User: The target is an adhesin from Chloroflexota, possibly a single domain of it, and the binder is a nanobody. What is the site like?

Target: MIKVTERAREELKKILSDNTDNPEESLRLAATAQGQLGLAIDVELPGDQVVEHEGSKVLLVQEELAVMLLGITLDVEDAPEGPRLIIISEP

Starting nanobody: QVQLQESGGGLVQPGGSLRLSCAASGDIFSIEDVGWYRQSPGKQRELVATISSFGLVFHVYSVKGRFTISRENAKNAWYLQMNSLKPEDTGVYYCHAVLRGGGESWGQGTQVTVSS

This is the structural model for those sequences.
């Protein structure tokens, strides 16, 4: 299971609310064909791991991907342009 | 249909800094994700950092805290700020774009040499 910090849950909720009014939509963490991780707007599917924040479903991760991301944390770092989502991997 | 051009490489001493730039032209609206890769002599090209849709950032462990990827959408440009450079950072640095539909584009590369 991927770890998602409180700061990251807050940021995910902000991004989601800025990009959709549909309560059935959430952000999905997915791998591209090139293996890079990215976010997309999607709806929950059977087998998804779901991350919630204040009653909202803010992140969806397919179960197989969540297993491959053990040891990965989704966090936020402060940057001059504001907070930004980061992926932290441990050795 | 997307052209990427890197700049900003050079020779620096250990502990120094460089800022790489990647300028995109062509079908820039198709660009979804951008990354920096590097290839050291005798090794395969390896990922350094990515910035993905909605601003999700990843840096490989060896450069975490030293390198920072960033994006300036108004200029269709991406940057890699490299601080605290080490000799093992020496290599050719490539800008890479993932395009809508699964395609990709690579720049020509810019040489970074860290040597005393």
């Amino acid at each position: 299971m991927i770890k998602v910090t409180e700061r990251a849950r807050e940021e995910l909720k902000k991004i989601l609310s800025d990009n959709t009014d549909n309560p059935e939509e959430s952000l999905r963490l997915a791998a591209t064909a090139q293996g890079q991780l990215g976010l997309a707007i999607d709806v929950e599917l059977p087998g998804d791991q779901v991350v919630e924040h204040e009653g909202s479903k803010v992140l969806l991760v397919q179960e197989e991907l969540a297993v491959m991301l053990l040891g990965i944390t989704l966090d936020v770092e402060d940057a001059p342009e504001g907070p930004r989502l980061i992926i932290i991997s441990e050795p | 249909q997307v052209q990427l051009q890197e700049s900003g490489g050079g020779l620096v001493q250990p502990g120094g800094s460089l800022r790489l730039s990647c300028a995109a032209s062509g079908d820039i609206f198709s660009i979804e994700d951008v990354g920096w890769y590097r290839q050291s002599p005798g090794k395969q090209r390896e990922l350094v950092a990515t910035i993905s849709s909605f601003g999700l950032v990843f840096h490989v462990y060896s450069v975490k805290g030293r390198f920072t990827i960033s994006r300036e959408n108004a200029k269709n440009a991406w940057y890699l700020q490299m601080n605290s450079l080490k000799p093992e950072d020496t290599g050719v640095y490539y800008c890479h774009a993932v395009l809508r539909g699964g395609g990709e584009s690579w720049g020509q590369g810019t040489q970074v040499t860290v040597s005393s």

Reply: It consists mostly of strands, with target Leu39, Leu85 and Ile87 offering hydrophobic surface to the nanobody's CDR2, while target Gln34, in a loop, meets CDR3. Numbering is sequential along each chain, not by an antibody scheme. Every structure and effect on binding described here is computed rather than measured.

User: Binder Ser53 hydrogen-bonds to the backbone of target Leu39. What does Ser53→Arg do?

Reply: Computed binding goes down sharply, and no reliable pose emerges. Losing the hydrogen bond while adding bulk may be too costly in this design.

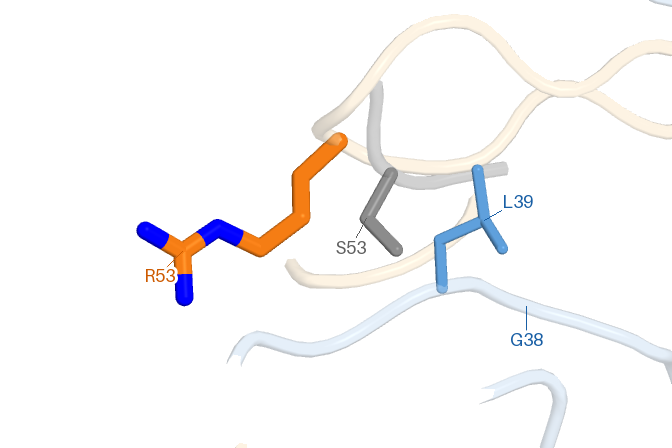
Ser53→Arg beside target Gly38 and Leu39, with the old side chain gray, the new one orange and target residues blue. Each close-up shows one of several predicted models, with close polar atoms joined by dashes; some don't hold up in repeat predictions, and the text doesn't count them.

User: And Phe58→Tyr, where the ring rests on target Ile87?

Reply: It ranks worse than the start. The binder cannot be placed with confidence, so the added hydroxyl's effect is unexplained.

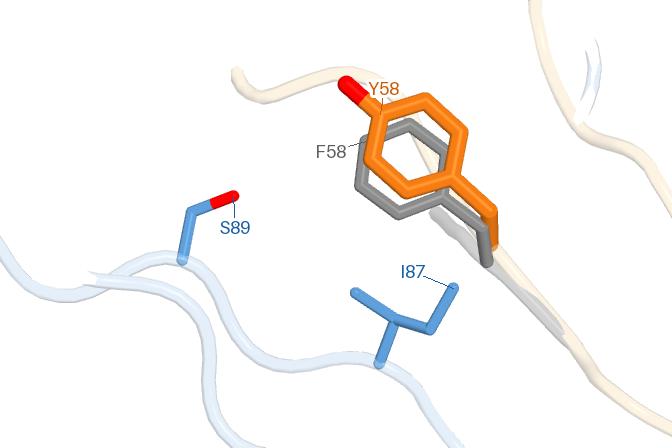
Phe58→Tyr with target Ile87 and Ser89.

User: What about Leu56→Met/Gly102→Gln? The leucine contacts target Gly38, Leu39, Leu85, Ile86 and Ile87, and the glycine's backbone hydrogen-bonds to target Gln34.

Reply: This is a far poorer predicted binder, with no dependable pose. Methionine may fit the hydrophobic patch less well than branched leucine, but the two effects cannot be separated.

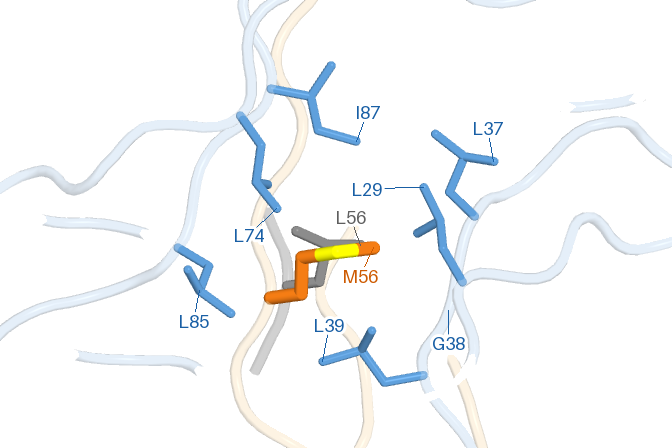
Leu56→Met among target residues including Leu39, Leu85 and Ile87.

User: Gly55 in CDR2 only grazes target Leu85. How does Gly55→Glu fare?

Reply: It is expected to enhance affinity and becomes the best design so far. Glutamate brushes target Arg84 and Leu85, while binder Phe54 loses its packing on target Ala40, and binder Leu56 on target Ile86. Attraction to the positive arginine might explain the gain, though contact is marginal.

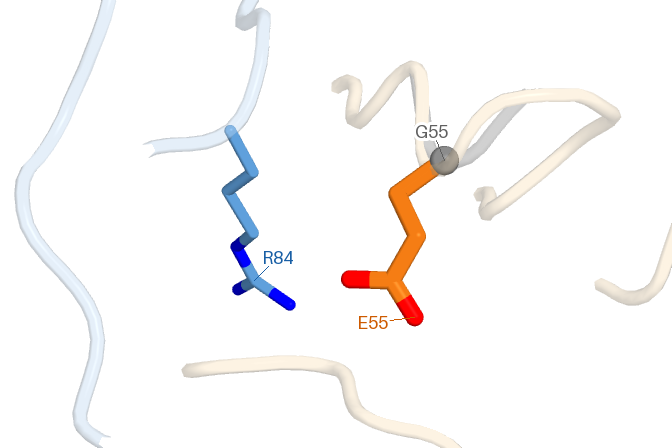
Gly55→Glu with target Arg84.

User: Asp33 in CDR1 lightly touches target Thr32 and Gln36. What follows from adding Asp33→Val?

Reply: Computed binding goes up, and the replacement is kept. Valine packs against target Gln36, and binder Phe54 regains target Ala40, although binder Ser52 loses a hydrogen bond to the backbone of target Leu37. Valine is probably easier to shield from water than a charged carboxylate.

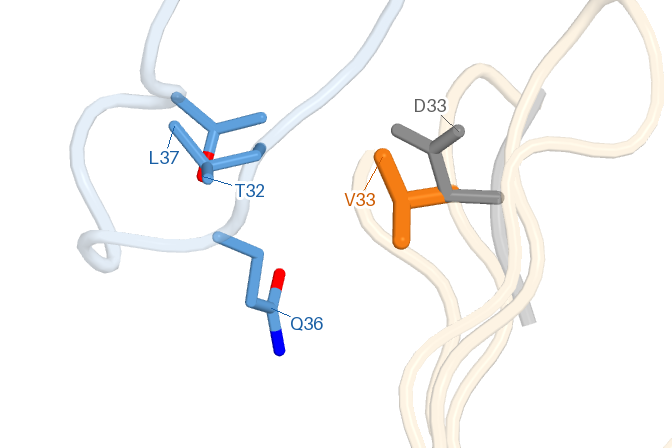
Asp33→Val with target Thr32, Gln36 and Leu37.

User: What of Gly102→Asp, at the glycine whose backbone bonds to target Gln34?

Reply: It ranks about the same, so glycine stays. Aspartate lies against target Ala33 instead, perhaps trading one modest contact for another.

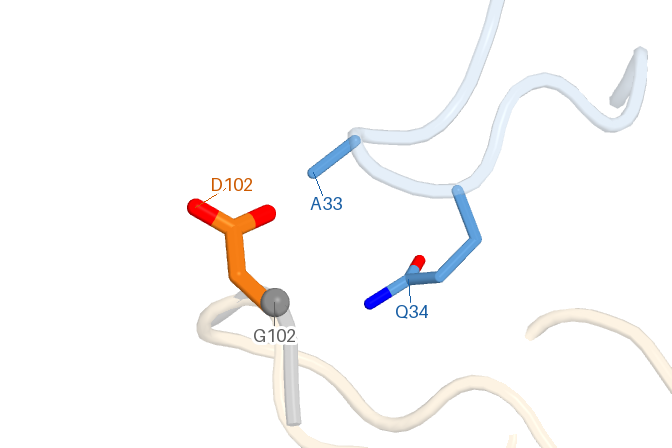
Gly102→Asp with target Ala33 and Gln34.

User: Binder Leu56 now sits against target Leu37, Gly38, Leu39, Leu85 and Ile87. What happens with Leu56→Asp?

Reply: It is expected to reduce affinity greatly. No credible pose is found, plausibly because a charge among these nonpolar side chains would lose its water without gaining a partner.

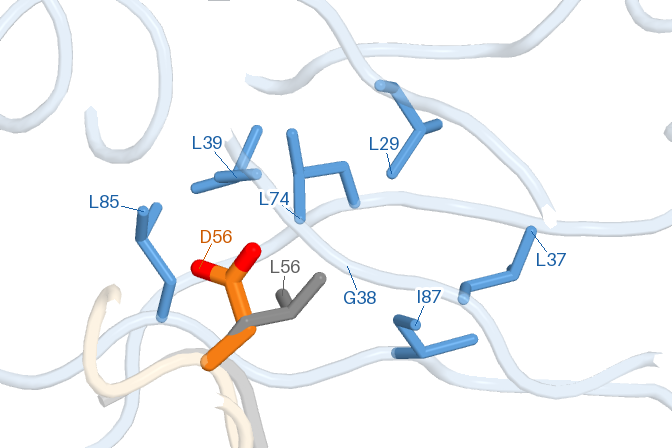
Leu56→Asp laid onto the earlier design's pose, with target residues including Leu37, Leu39, Leu85 and Ile87.

User: And Glu55→Ile, where the glutamate just reaches target Arg84 and Leu85?

Reply: The variant scores far below the best design so far, and its placement is uncertain. Such faint contacts hardly explain the drop. Isoleucine, branched close to the backbone, may distort a loop shape that glycine and glutamate both allow.

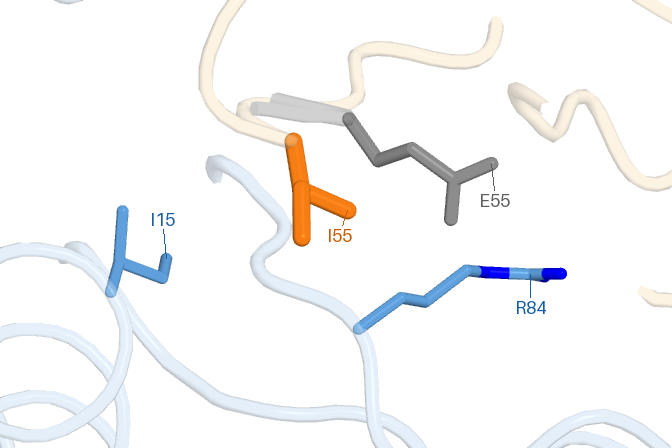
Glu55→Ile with target Ile15 and Arg84.

User: How about Val57→Ile/Val98→Ala? Binder Val57 leans on target Arg84 and forms backbone-to-backbone hydrogen bonds with target Leu85 and Ile87. Binder Val98 contacts target Thr32 and Gln34.

Reply: The pair ranks better and is carried forward. Ile57 keeps those interactions and adds target Ile86, while Ala98 retains only target Thr32. Binder Val33 also gains packing on target Thr32, and binder Ser52 on target Gly38. Isoleucine's extra carbon may fill space beside the paired backbones, but neither replacement can be credited alone.

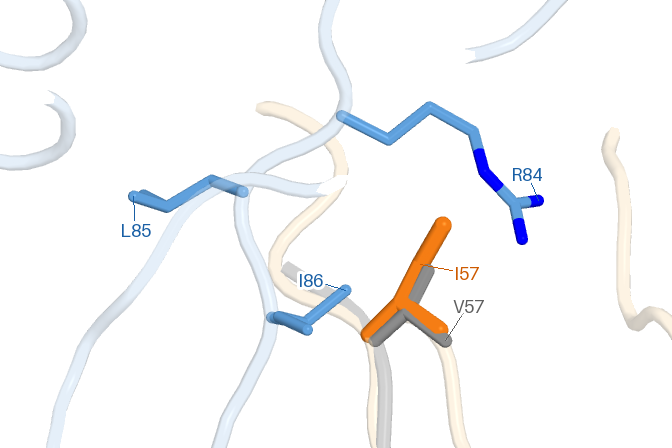
Val57→Ile with target Arg84, Leu85 and Ile86.

User: What does Ser53→Lys/Glu55→Gly/Phe58→Tyr/Gly103→Arg do? The phenylalanine rests on target Ile87, while the serine, glutamate and glycine now only skim target Leu39, Leu85 and Gln34, respectively.

Reply: Computed binding goes up, making this the best design so far. Each new residue makes much the same contact as the old, so contacts don't explain the gain. The binder becomes more positive, which might matter. Tyrosine alone ranked worse earlier, and glutamate had beaten glycine, so these effects either depend on context or are outweighed here.

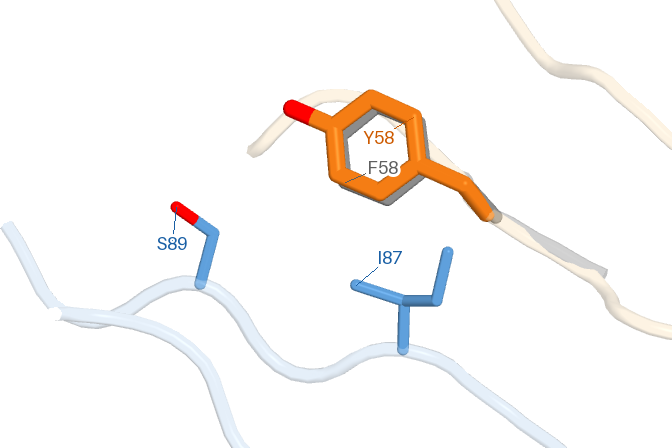
Phe58→Tyr with target Ile87 and Ser89.

User: And Val33→Ile/Ile57→Pro? The valine contacts target Thr32, and the isoleucine has its backbone pairing and its packing on target Arg84 and Ile86.

Reply: This ranks far worse. The binder adopts a different pose, with Ile33 on target Ala30 and Pro57 scarcely reaching target Ile41. Proline has no backbone NH to donate, so broken pairing is a likely cause, though Ile33 may contribute.

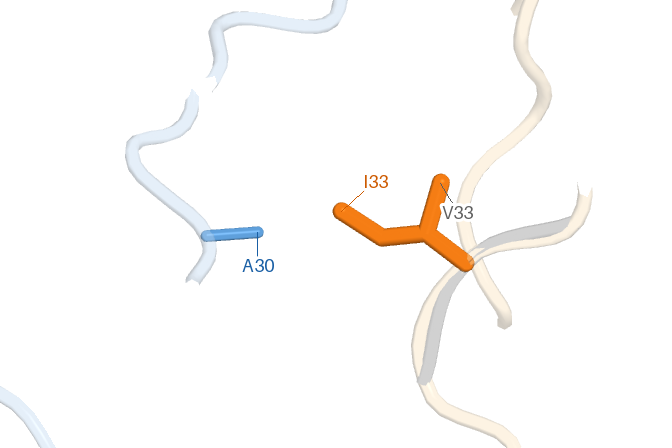
Val33→Ile with target Ala30, the old binder laid onto the new pose.

User: What about Phe54→Ile/Ile57→Leu? The ring touches target Ile15, Asn19, Leu27, Leu39, Ala40 and Ile41, and the isoleucine lies along target Arg84 to Ile87.

Reply: A large reduction in affinity is expected. Ile54 reaches only target Leu39 and Ala40. Leu57 keeps the backbone pairing but loses target Ile86, and binder Ile69 loses its backbone hydrogen bond to target Arg84. The smaller side chain at 54 probably cannot bridge helix and strands as the ring does, although both replacements may cost something.

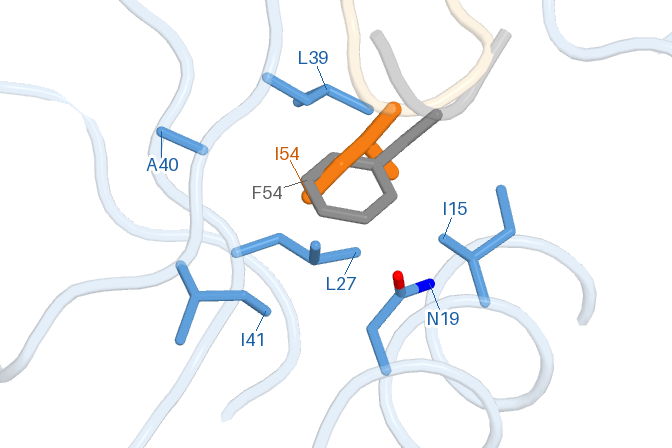
Phe54→Ile with target Ile15, Asn19, Leu27, Leu39, Ala40 and Ile41.

User: Binder Tyr58 lies on target Ile87. How does Tyr58→Arg compare?

Reply: It scores below the best design so far. Arginine still contacts that isoleucine, but a flexible, charged chain presumably covers it less well than a ring.

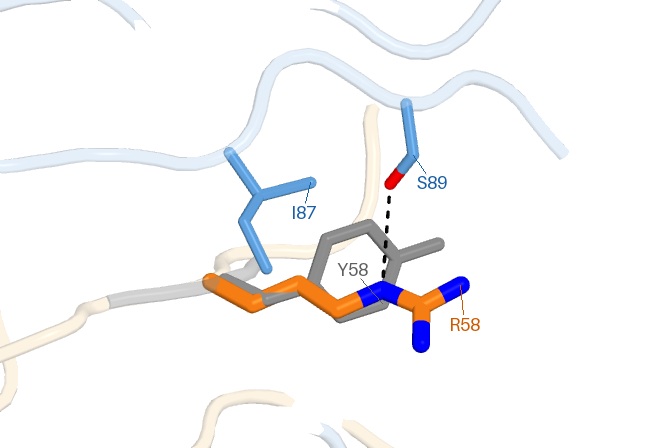
Tyr58→Arg with target Ile87 and Ser89.

User: What of Leu56→Asn, at the leucine set among target Leu37, Gly38, Leu39, Leu85 and Ile87?

Reply: Computed binding goes down steeply, leaving no trustworthy pose. Asparagine is neutral yet fares like aspartate, suggesting that the patch needs leucine's nonpolar bulk and that avoiding charge is not enough.

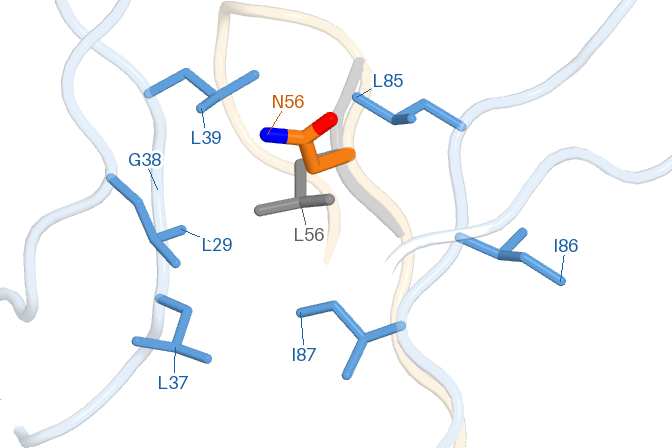
Leu56→Asn laid onto the earlier design's pose, with target residues including Leu37, Leu39, Leu85 and Ile87.

User: Binder Gly102 still bonds to target Gln34 through its backbone. What does Gly102→Lys do?

Reply: Predicted binding is essentially unchanged, and glycine is retained. Lysine settles against target Ala33, as aspartate did, so charge seems to matter little here.

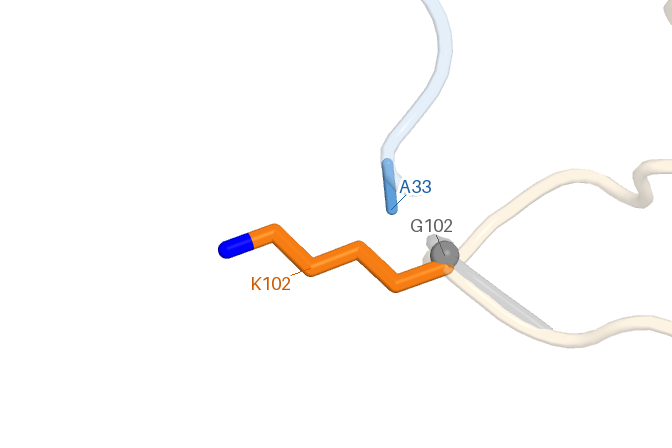
Gly102→Lys with target Ala33.

User: And Glu32→Asn/Ile57→Leu? The glutamate grazes target Thr32, and the isoleucine contacts target Arg84 and Ile86 alongside its backbone pairing.

Reply: This is a poorer predicted binder. Asn32 has no stable target contact, while Leu57 keeps isoleucine's partners and binder Leu56 gains target Ile86. The bond from binder Ile69 to target Arg84 disappears, as in the other Leu57 variant. Leucine may therefore disturb that arginine, but neither variant isolates it.

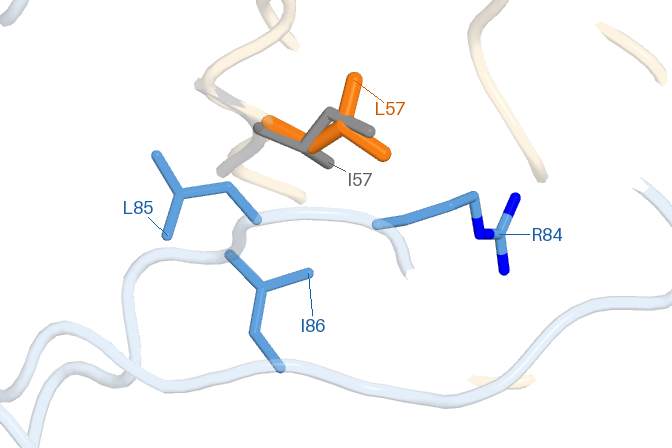
Ile57→Leu with target Arg84, Leu85 and Ile86.

User: Which design is best overall?

Reply: The one carrying Asp33→Val/Ser53→Lys/Val57→Ile/Phe58→Tyr/Val98→Ala/Gly103→Arg, with position 55 back at glycine. It ranks far better than the start, and its interface is predicted with confidence.

Final nanobody: QVQLQESGGGLVQPGGSLRLSCAASGDIFSIEVVGWYRQSPGKQRELVATISKFGLIYHVYSVKGRFTISRENAKNAWYLQMNSLKPEDTGVYYCHAALRGGRESWGQGTQVTVSS

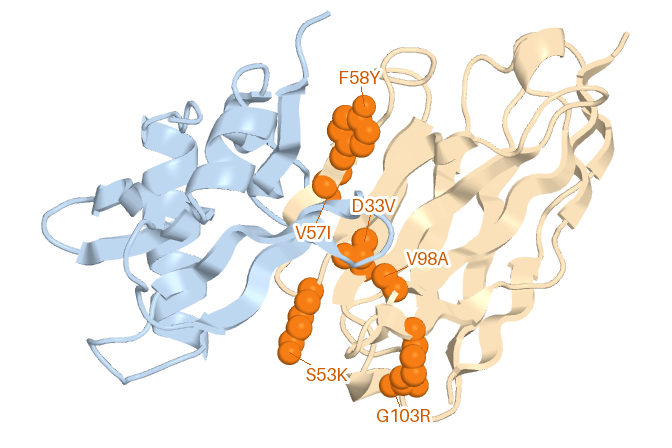
The whole final complex, with the target pale blue, the binder pale orange and side chains that differ from the start as orange spheres.

User: What does this target want from a binder?

Reply: The predictions favor an interface carried by a hydrophobic CDR2. That means an aromatic ring at binder position 54 spanning helix and strands, leucine at 56 in the nonpolar patch, and a ring at 58 over target Ile87. Binder position 57 needs a backbone able to pair with target Leu85 and Ile87, with isoleucine in the best design.

Around that core, the predictions prefer valine to aspartate at binder position 33, accept glycine or glutamate at 55, and tolerate either charge at 102. Binder Lys53, Ala98 and Arg103 appear only in combinations, so their own value is unknown.

They argue against polar side chains at 56, isoleucine at 55, arginine at 58 and, at least in the starting design, arginine at 53. Less certainly, because other replacements came with them, they also disfavor a smaller residue at 54, methionine at 56, and proline or leucine at 57.